Researcher: The target is a probable thymidylate kinase from Methanobrevibacter.

Target sequence: MKFIAIDGLDGSGKDTQIDLLAKYYRNQGKNVVVRSHPCDDNRYGRKSRQALLGTGKINHIKATIYFGLDAIRSVRKYSHDDSIDVLIFSRYVLAVMYLPSVVNTITYKIVCAVLPTSDTMFFLDVSPEESLKRIGSRDEETEMFENIESLTKNREVSKKFTYNWNVVDGDKSIEEISSEIISICKASD

Starting minibinder: MDFEFDFSSEEALIESIREYLKQVLSEEDKKKFFGIAYDVDDEEVFELAERIWASLLYLVLKSSDDPEAKAAAEELMEDEEFREILEKAFSQ

Folding the sequences together gives this model.
Amino acid sequence: MKFIAIDGLDGSGKDTQIDLLAKYYRNQGKNVVVRSHPCDDNRYGRKSRQALLGTGKINHIKATIYFGLDAIRSVRKYSHDDSIDVLIFSRYVLAVMYLPSVVNTITYKIVCAVLPTSDTMFFLDVSPEESLKRIGSRDEETEMFENIESLTKNREVSKKFTYNWNVVDGDKSIEEISSEIISICKASD
Amino acid sequence: MDFEFDFSSEEALIESIREYLKQVLSEEDKKKFFGIAYDVDDEEVFELAERIWASLLYLVLKSSDDPEAKAAAEELMEDEEFREILEKAFSQ
């Protein structure tokens, strides 16, 4: 089974890239499972999503705890399923960056030691200005981290965790980003 | 509830977390929590996961010298939902 994670801040276009990547492998006859955390098909994911609608530090913590549990659930249900050729996670171990800074690095080390990682971990690095432009063009519910100040701060915090990931320039066109992701995924096939 | 976390290094904190989990988890709970394929949709597994993560996070934040961490721990106890989870966790 090939394991791929695609992450990025709000407005990075990760959902679009996941759809294109899933289509690429499905067109090859591969069985692809996508888990876009938080997922609505389980209680952990639903509680995380509910917290993302709130504000303040307590809702950040709630969202992250249930997000982590939703991600762990996805690993336990799908990572040992031999019928799956490609498993794609959207929003995965990077969620720890939203925990208080005193614990987020240690939590990341623990999580990466016990949960699967691969050579195909992607971070879509998009400028805060481009993120907001893309968010403003969406007809979707506003999430807790969708403002210029938060996006700027969170982009800087994310570098602490993603320095050894496949960092992709998210300001490029949809087609350029998709081609880069597919190229890297093919090289590890 | 009186468990001390050692913040002198990352390794010391990891070891403190490991010792906490050893103290509060039965062997059956360890299998459910740490990676044997049990039914993650089971209500008892859900409630265990909630209690373990909430209590661990609360205790680590409360024990830290960082004022922001202490404030976060206080906010967790003021939230009705999390307070109920924490009370269950600390009563056994």
């Amino acid at each position: 089974m090939k394991f791929i994670a695609i992450d990025g801040l709000d407005g990075s276009g990760k959902d679009t890239q996941i759809d294109l990547l899933a289509k690429y492998y499905r067109n090859q006859g591969k069985n692809v499972v996508v888990r876009s955390h938080p997922c609505d098909d389980n209680r952990y994911g639903r509680k995380s999503r509910q917290a993302l609608l709130g504000t303040g530090k307590i809702n950040h913590i709630k969202a992250t705890i249930y997000f982590g549990l939703d991600a762990i659930r996805s690993v336990r249900k799908y990572s040992h399923d031999d019928s799956i050729d490609v498993l794609i996670f959207s929003r995965y171990v990077l969620a720890v960056m939203y925990l208080p800074s005193v614990v987020n690095t240690i939590t990341y080390k623990i999580v990466c030691a016990v949960l699967p990682t691969s050579d195909t971990m992607f971070f879509l690095d998009v400028s805060p200005e481009e993120s907001l432009k893309r968010i403003g063009s969406r007809d979707e519910e506003t999430e807790m981290f969708e403002n210029i100040e938060s996006l700027t701060k969170n982009r800087e915090v994310s570098k602490k965790f993603t320095y050894n990931w496949n960092v992709v320039d998210g300001d490029k066109s949809i087609e350029e980003i998709s081609s880069e992701i597919i190229s890297i995924c093919k090289a590890s096939d | 509830m009186d468990f001390e976390f050692d913040f002198s290094s990352e390794e010391a904190l990891i070891e403190s977390i490991r010792e906490y989990l050893k103290q509060v988890l039965s062997e059956e709970d360890k299998k459910k929590f740490f990676g044997i394929a049990y039914d993650v949709d089971d209500e008892e597994v859900f409630e265990l996961a909630e209690r373990i993560w909430a209590s661990l996070l609360y205790l680590v934040l409360k024990s830290s010298d960082d004022p922001e961490a202490k404030a976060a721990a206080e906010e967790l106890m003021e939230d009705e939902e999390f307070r109920e989870i924490l009370e269950k966790a600390f009563s056994q």

Modeller: Every structure and outcome here is computed rather than measured.

Researcher: The first candidate is Lys32Asn + Glu50Leu. The binder's Lys32, in helix 2, grazes target Arg76, while Glu50, in helix 3, lies against target Tyr66 and hydrogen-bonds to it. What happens?

Modeller: Predicted binding is essentially unchanged, so the starting design remains the parent, the best design so far. Leu50 loses the hydrogen bond but meets target Tyr66 and Leu69, perhaps trading polar for nonpolar contact evenly.

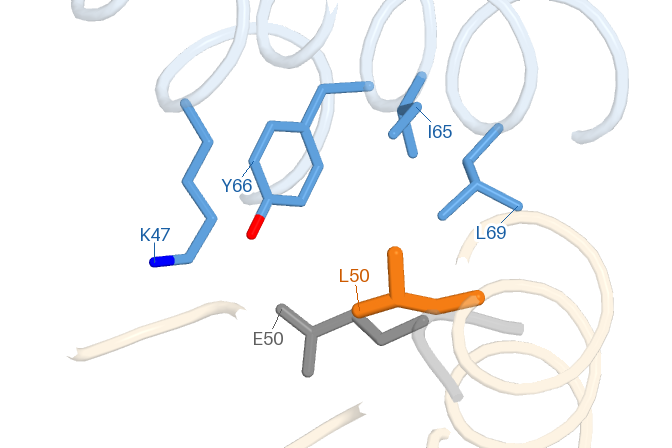
Glu50Leu near target Lys47, Ile65, Tyr66 and Leu69, with the old side chain gray, the new one orange and target residues blue. In every panel, a dashed line is a polar contact in that particular model; some don't hold up in repeat predictions, and the text doesn't count them.

Researcher: What about Phe33Asp + Glu68Tyr? Phe33 in helix 2 brushes target Arg76, and Glu68 in helix 4 has no stable target contact.

Modeller: Predicted binding is greatly reduced, and the parent stays. The binder cannot be placed reliably, so contacts offer no explanation. Exchanging an aromatic ring for a charge might disturb its fold.

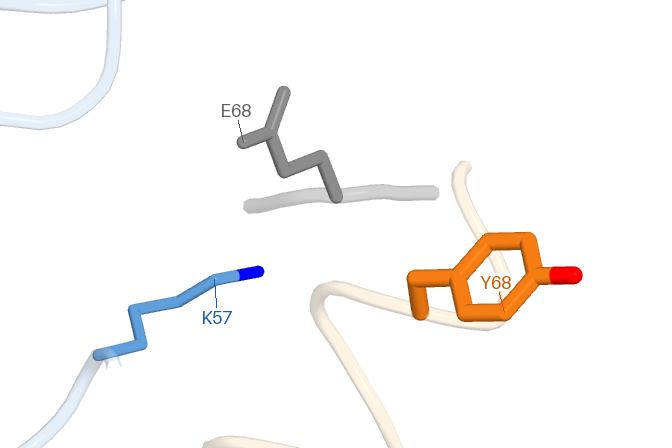
Glu68Tyr overlaid on the parent's pose, beside target Lys57.

Researcher: Next is Asp41Leu + Phe46Leu + Asp79Leu. In the binder's loops, Asp41 forms salt bridges with target Arg73 and Lys77, and Asp79 pairs with target Lys62 while touching Ile58. Phe46 in helix 3 rests on target Arg43, Tyr44 and Lys47.

Modeller: The set is computed to be highly unfavorable and is dropped. No dependable complex emerges. Removing acids that face basic target residues is a plausible cost, though losing the ring could also matter.

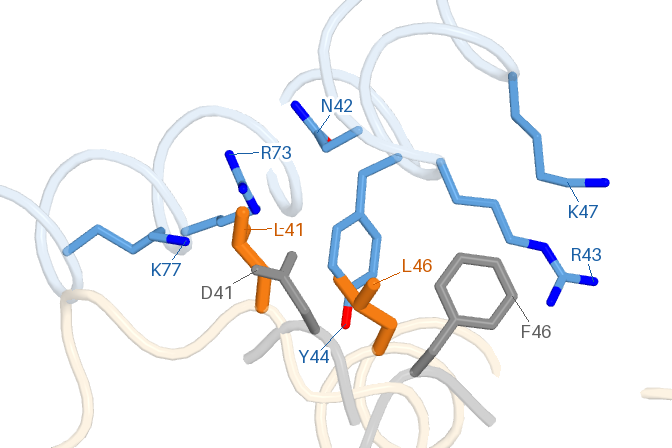
Phe46Leu and Asp41Leu overlaid on the parent's pose, near target Arg43, Tyr44, Lys47, Arg73 and Lys77.

Researcher: And Glu43Asp + Ala72Phe? Glu43 in helix 3 makes a salt bridge with target Arg43, and Ala72 in helix 4 just reaches target Ile61.

Modeller: Predicted binding is improved, making this the parent. Asp43 keeps the salt bridge, while Phe72 spreads across target Lys57, Ile58, Ile61 and Pro100. Covering that largely nonpolar patch may help, but the replacements' effects cannot be separated.

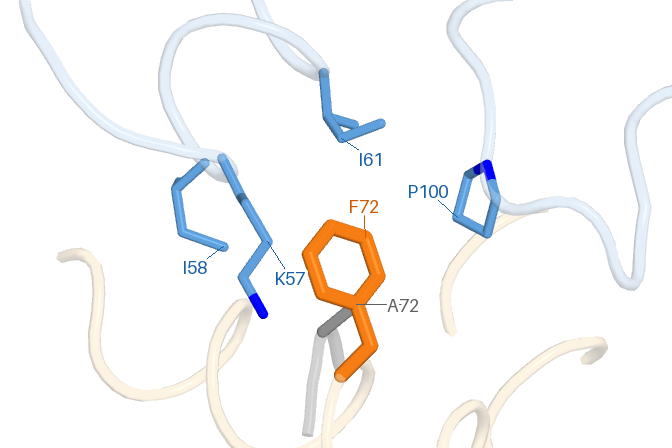
Ala72Phe among target Lys57, Ile58, Ile61 and Pro100.

Researcher: How does Asp42Glu fare alone? Asp42, in helix 3, has no lasting contact with the target.

Modeller: It is computed to be unfavorable and is not kept. The longer Glu42 forms a salt bridge with target Arg73 and a backbone hydrogen bond with target Tyr44. However, binder Val40 leaves target Arg73 and Arg76, and binder Ile14 leaves target Ile110, which may outweigh the gains.

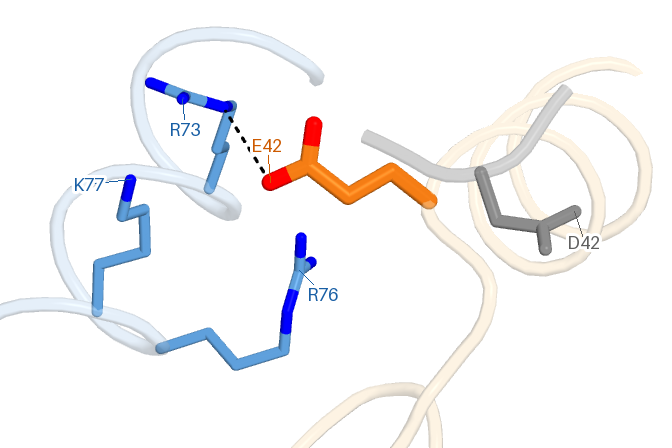
Asp42Glu beside target Arg73, Arg76 and Lys77.

Researcher: Consider Phe33Tyr + Val45Pro + Phe46Tyr. In this parent, Phe33 has a backbone hydrogen bond to target Arg76. Val45 in helix 3 skims target Tyr44 and Arg76, and Phe46 sits against target Arg43, Tyr44 and Lys47.

Modeller: Predicted binding is sharply reduced, so the parent stands. The binder shifts, with Tyr46 meeting target Tyr44, Arg73 and Arg76 and hydrogen-bonding to the last. Tyr33 only grazes target Ile72, and Pro45 target Arg76. Proline lacks the backbone hydrogen a helix uses, so distortion of helix 3 is one possible cause.

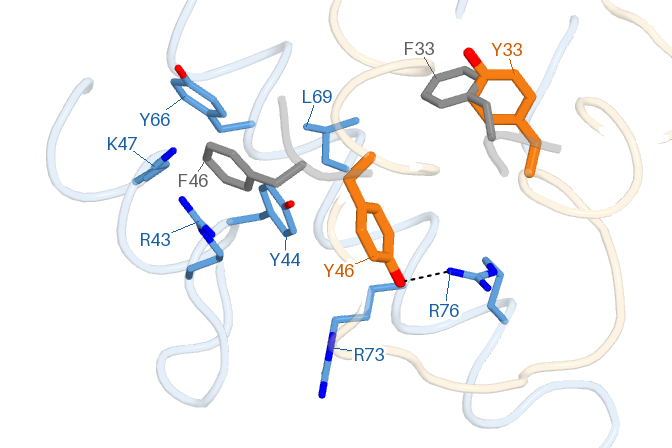
Phe46Tyr and Phe33Tyr with target residues including Arg43, Tyr44, Lys47, Arg73 and Arg76.

Researcher: What of Phe46Ile + Glu50Ile? These replace the ring lying on target Arg43, Tyr44 and Lys47, and the acid bonded to target Tyr66.

Modeller: This pair is computed to be strongly unfavorable and is discarded. Its placement on the target is uncertain. Leucine was tolerated at binder position 50, so the lost hydrogen bond seems an insufficient explanation. The missing ring, or isoleucine's branching near the helix backbone, may contribute.

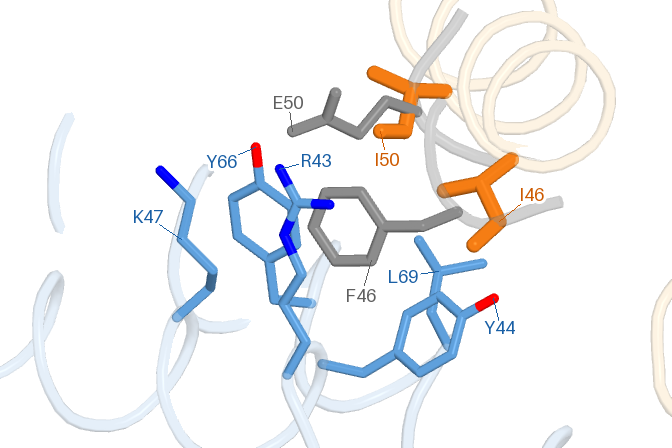
Phe46Ile and Glu50Ile overlaid on the parent's pose, near target Arg43, Tyr44, Lys47, Tyr66 and Leu69.

Researcher: Then comes Leu13Ile + Leu76Asn. Leu13 in helix 1 contacts target Ile106, and Leu76 in helix 4 contacts target Ile58.

Modeller: Predicted binding is much reduced, and neither is retained. There is no trustworthy arrangement to inspect. Polar asparagine probably suits target Ile58 poorly, although reshaping binder position 13 could hurt too.

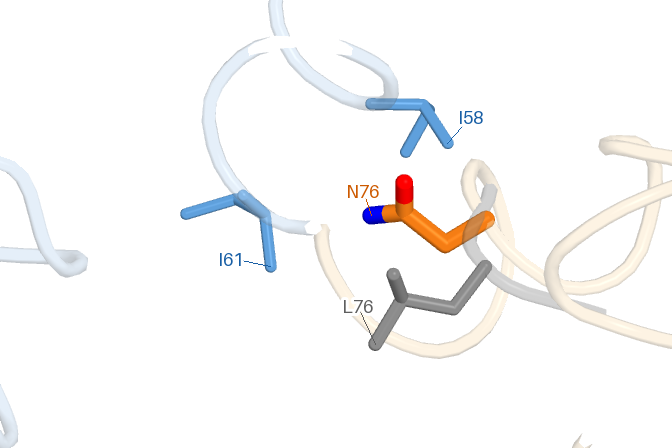
Leu76Asn overlaid on the parent's pose, beside target Ile58 and Ile61.

Researcher: What does Phe72Ile do? The binder's ring currently covers target Lys57, Ile58, Ile61 and Pro100.

Modeller: It is computed to be favorable, and this candidate becomes the parent. Binder Ile72 keeps only the Pro100 contact, but binder Glu75 now settles against target Ile58, and Asp79 against target Lys62. A smaller hydrophobic side chain may let its neighbors fit better, even while touching less itself.

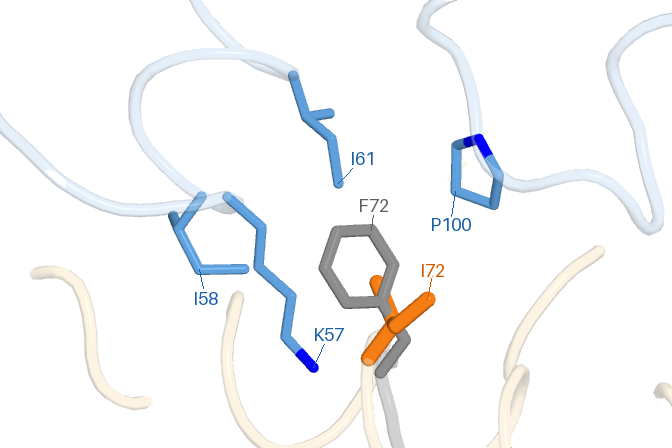
Phe72Ile among target Lys57, Ile58, Ile61 and Pro100.

Researcher: How about Ile14Val + Asp42Glu? Ile14 in helix 1 spans target Ile106 and Ile110, while Asp42 still lacks a steady partner.

Modeller: With these, predicted binding is reduced, and the parent is kept. Val14 holds target Ile106 but not Ile110. Glu42 pairs with target Arg73 as binder Val40 loses its contacts. Asp42Glu was unfavorable alone, so the shorter valine need not be responsible.

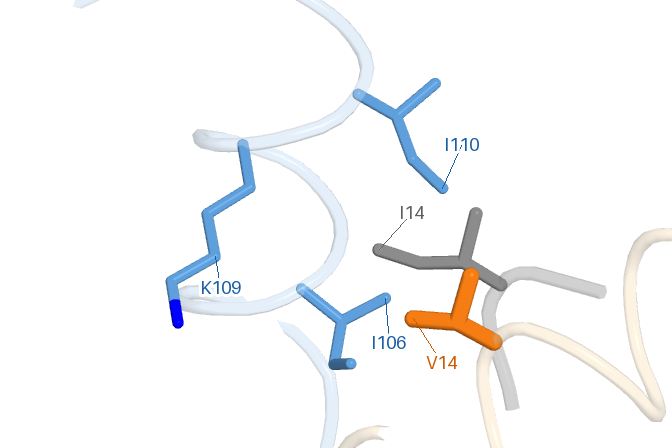
Ile14Val near target Ile106, Lys109 and Ile110.

Researcher: Next is Ala54Ile + Glu84Lys, in helices 3 and 5. Neither original residue consistently touches the target.

Modeller: Predicted binding is about unchanged, so the parent stays. Ile54 reaches target Ile65, and Lys84 makes no stable contact. The added packing may be worth little here, or be offset by the charge reversal.

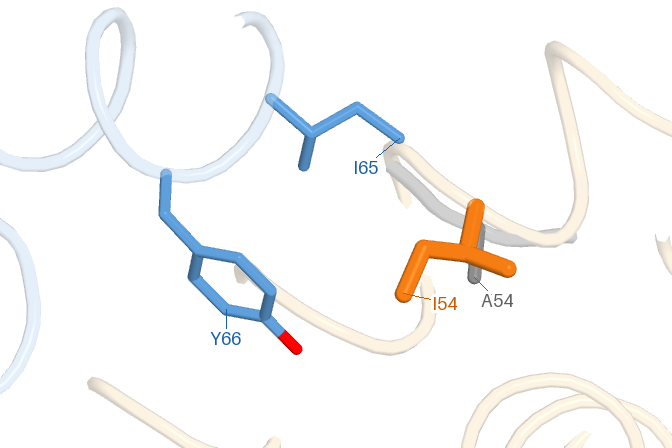
Ala54Ile beside target Ile65 and Tyr66.

Researcher: And Arg18Lys + Asp42Glu + Ile72Ala? Arg18 in helix 1 and Asp42 have no regular target partners, while binder Ile72 leans on target Pro100.

Modeller: The combination is computed to be very unfavorable and is set aside. Lys18 gains no partner, Glu42 bridges to target Arg73, and Ala72 scarcely reaches target Ile61 and Pro100. Alanine may be too small for this patch, adding to any cost from Glu42.

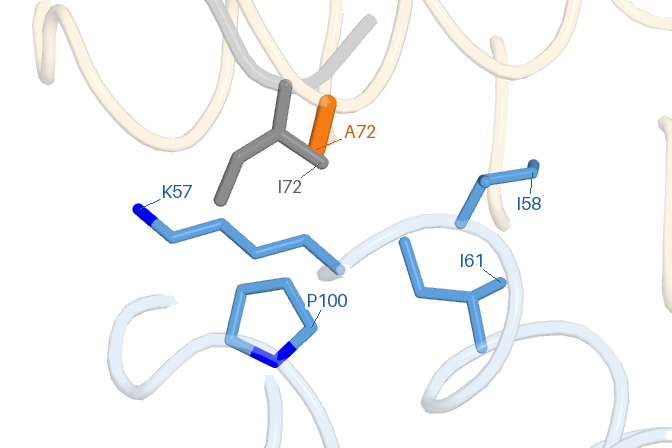
Ile72Ala among target Lys57, Ile58, Ile61 and Pro100.

Researcher: What about Asp42Glu + Ala54Ile + Ala71Lys? None of the old residues, including Ala71 in helix 4, has a persistent target contact.

Modeller: Predicted binding is improved, and all three pass into the new parent. Glu42 lies along target Arg73 in a salt bridge, Ile54 meets target Ile65, and Lys71 has no steady partner. Binder Val40 again loses contacts, but helix 1 gains some: Glu10 with target Thr105, Ile14 with target Lys109, and Ile17 with target Ile110. Earlier candidates carrying Glu42 or Ile54 brought no gain, so the benefit may arise from their combination or indirectly from Lys71.

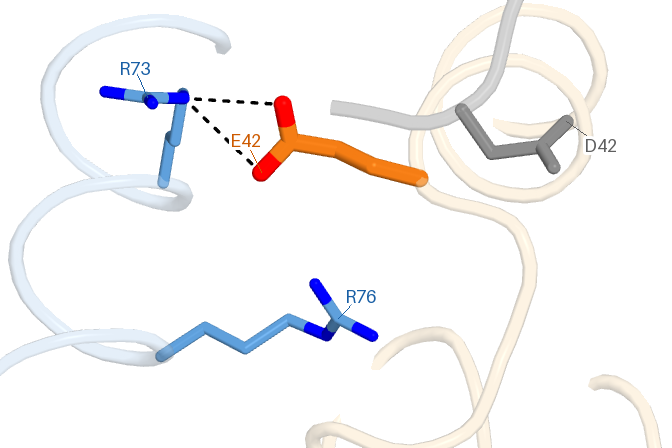
Asp42Glu beside target Arg73 and Arg76.

Researcher: Take Trp53Phe + Ile54Thr + Leu61Lys, all in helix 3. Trp53 covers target Ile65, Gly68 and Leu69, Ile54 touches target Ile65, and Leu61 touches target Pro100.

Modeller: Predicted binding is severely reduced, leaving the parent in place. No convincing bound structure results. A smaller ring, a hydroxyl and a charge together probably match this nonpolar surface poorly.

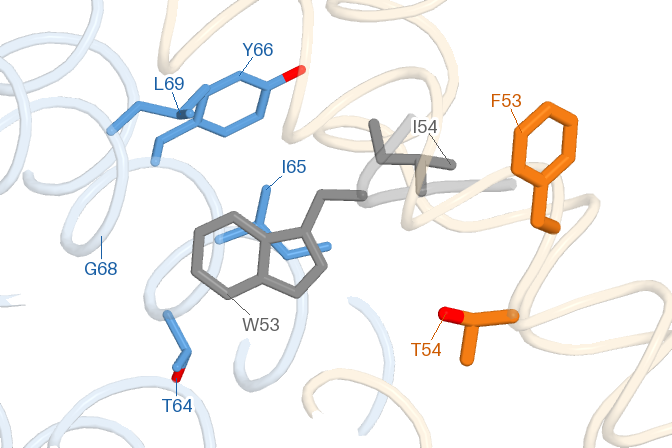
Trp53Phe and Ile54Thr overlaid on the parent's pose, near target Thr64, Ile65, Tyr66, Gly68 and Leu69.

Researcher: What follows from Ile17Leu + Glu42Asp? Ile17 rests on target Ile110, and Glu42 pairs with target Arg73.

Modeller: They are computed to be highly unfavorable and are not adopted. Leu17 only brushes target Ile106 and Ile110, Asp42 loses target Arg73, and other helix 1 contacts disappear. Side-chain shape at 17 and reach at 42 may both matter in this parent.

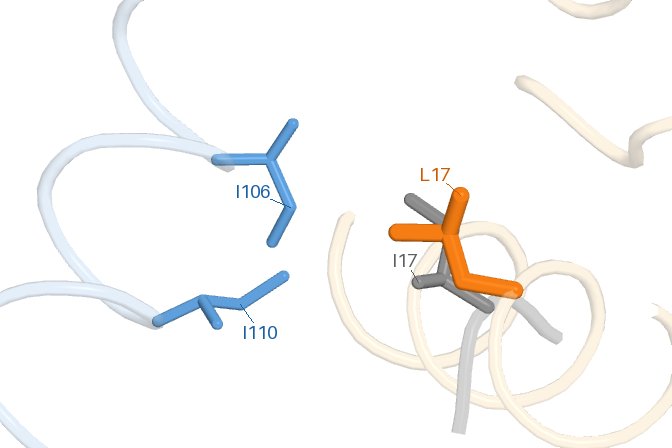
Ile17Leu beside target Ile106 and Ile110.

Researcher: Now Val40Leu + Trp53Phe + Val60Leu. Loop residue Val40 has no stable contact here, Trp53 lies over target Ile65, Gly68 and Leu69, and Val60 in helix 3 grazes target Val103.

Modeller: Here predicted binding is reduced, so the parent holds. Leu40 skims target Arg76, and Leu60 sits against target Val103. Phe53 touches target Leu69 and Ile72 but gives up Ile65 and Gly68, and helix 1 loses contacts. Tryptophan's broader ring may better fill the space over the target's glycine.

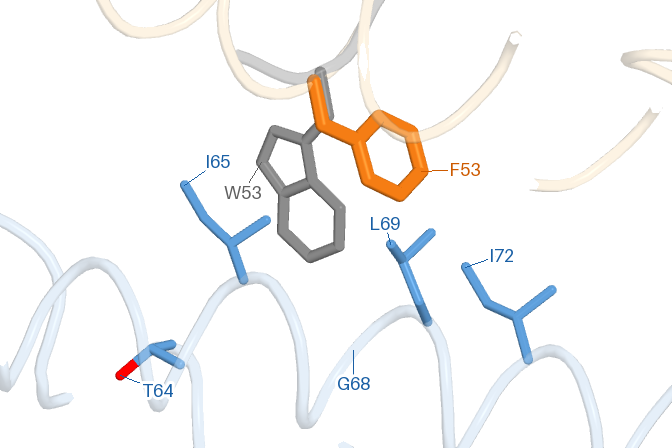
Trp53Phe near target Thr64, Ile65, Gly68, Leu69 and Ile72.

Researcher: And Ile54Met + Val60Leu? Ile54 contacts target Ile65, and Val60 just reaches target Val103.

Modeller: Predicted binding is greatly reduced, and both are dropped. Met54 meets target Ile65 and Tyr66, and Leu60 meets target Val103, yet binder Glu10 comes off target Thr105 and Ile106. Extra bulk on helix 3 might unseat helix 1, though the contacts do not clearly explain so large an effect.

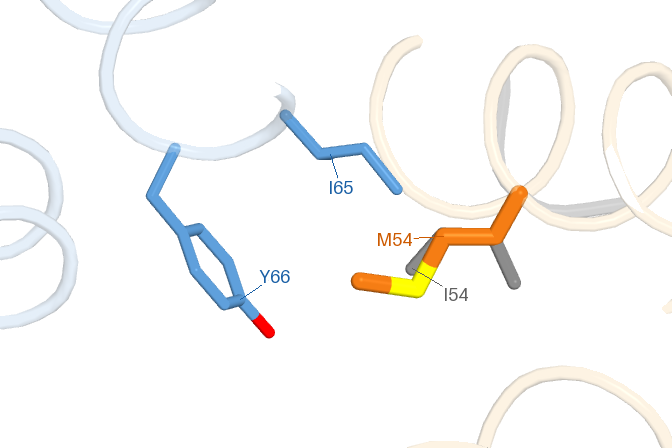
Ile54Met beside target Ile65 and Tyr66.

Researcher: Which design is best overall?

Modeller: The one carrying Asp42Glu + Glu43Asp + Ala54Ile + Ala71Lys + Ala72Ile, whose predicted binding is greatly improved over the start, with a confidently modelled interface.

Final sequence: MDFEFDFSSEEALIESIREYLKQVLSEEDKKKFFGIAYDVDEDEVFELAERIWISLLYLVLKSSDDPEAKKIAEELMEDEEFREILEKAFSQ

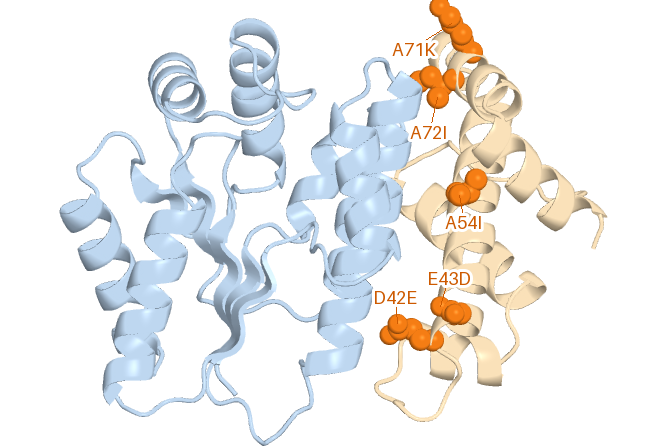
The whole final complex, with the target pale blue, the binder pale orange and side chains that differ from the start as orange spheres.

Researcher: What does this target want from a binder?

Modeller: The predictions favor a closely fitted hydrophobic center. Binder Trp53 and Ile54 cover the area around target Ile65, and aromatic Phe46 lies among target Tyr44, Leu69 and Arg73. Binder Leu13, Ile14 and Ile17 supply aliphatic packing at target Ile106 and Ile110. Binder Leu76 and Phe82 cover target Ile58, while binder Leu61 and Ile72 meet target Pro100, with isoleucine preferred to phenylalanine at 72.

Around that center, they favor acids facing the target's basic residues: binder Glu10 and Glu11 at Lys109, Glu47 at Arg43, Glu50 at Lys47, Glu68 at Lys57, and Asp79 and Glu81 at Lys62. Binder Glu42 reaches target Arg73, but accompanies a predicted gain only alongside Ile54 and Lys71.

They disfavor polar residues in the center, stripping the loop acids, proline in helix 3, and added bulk at 54 and 60 together. Most of these warnings come from combined replacements, so blame on any single position is tentative.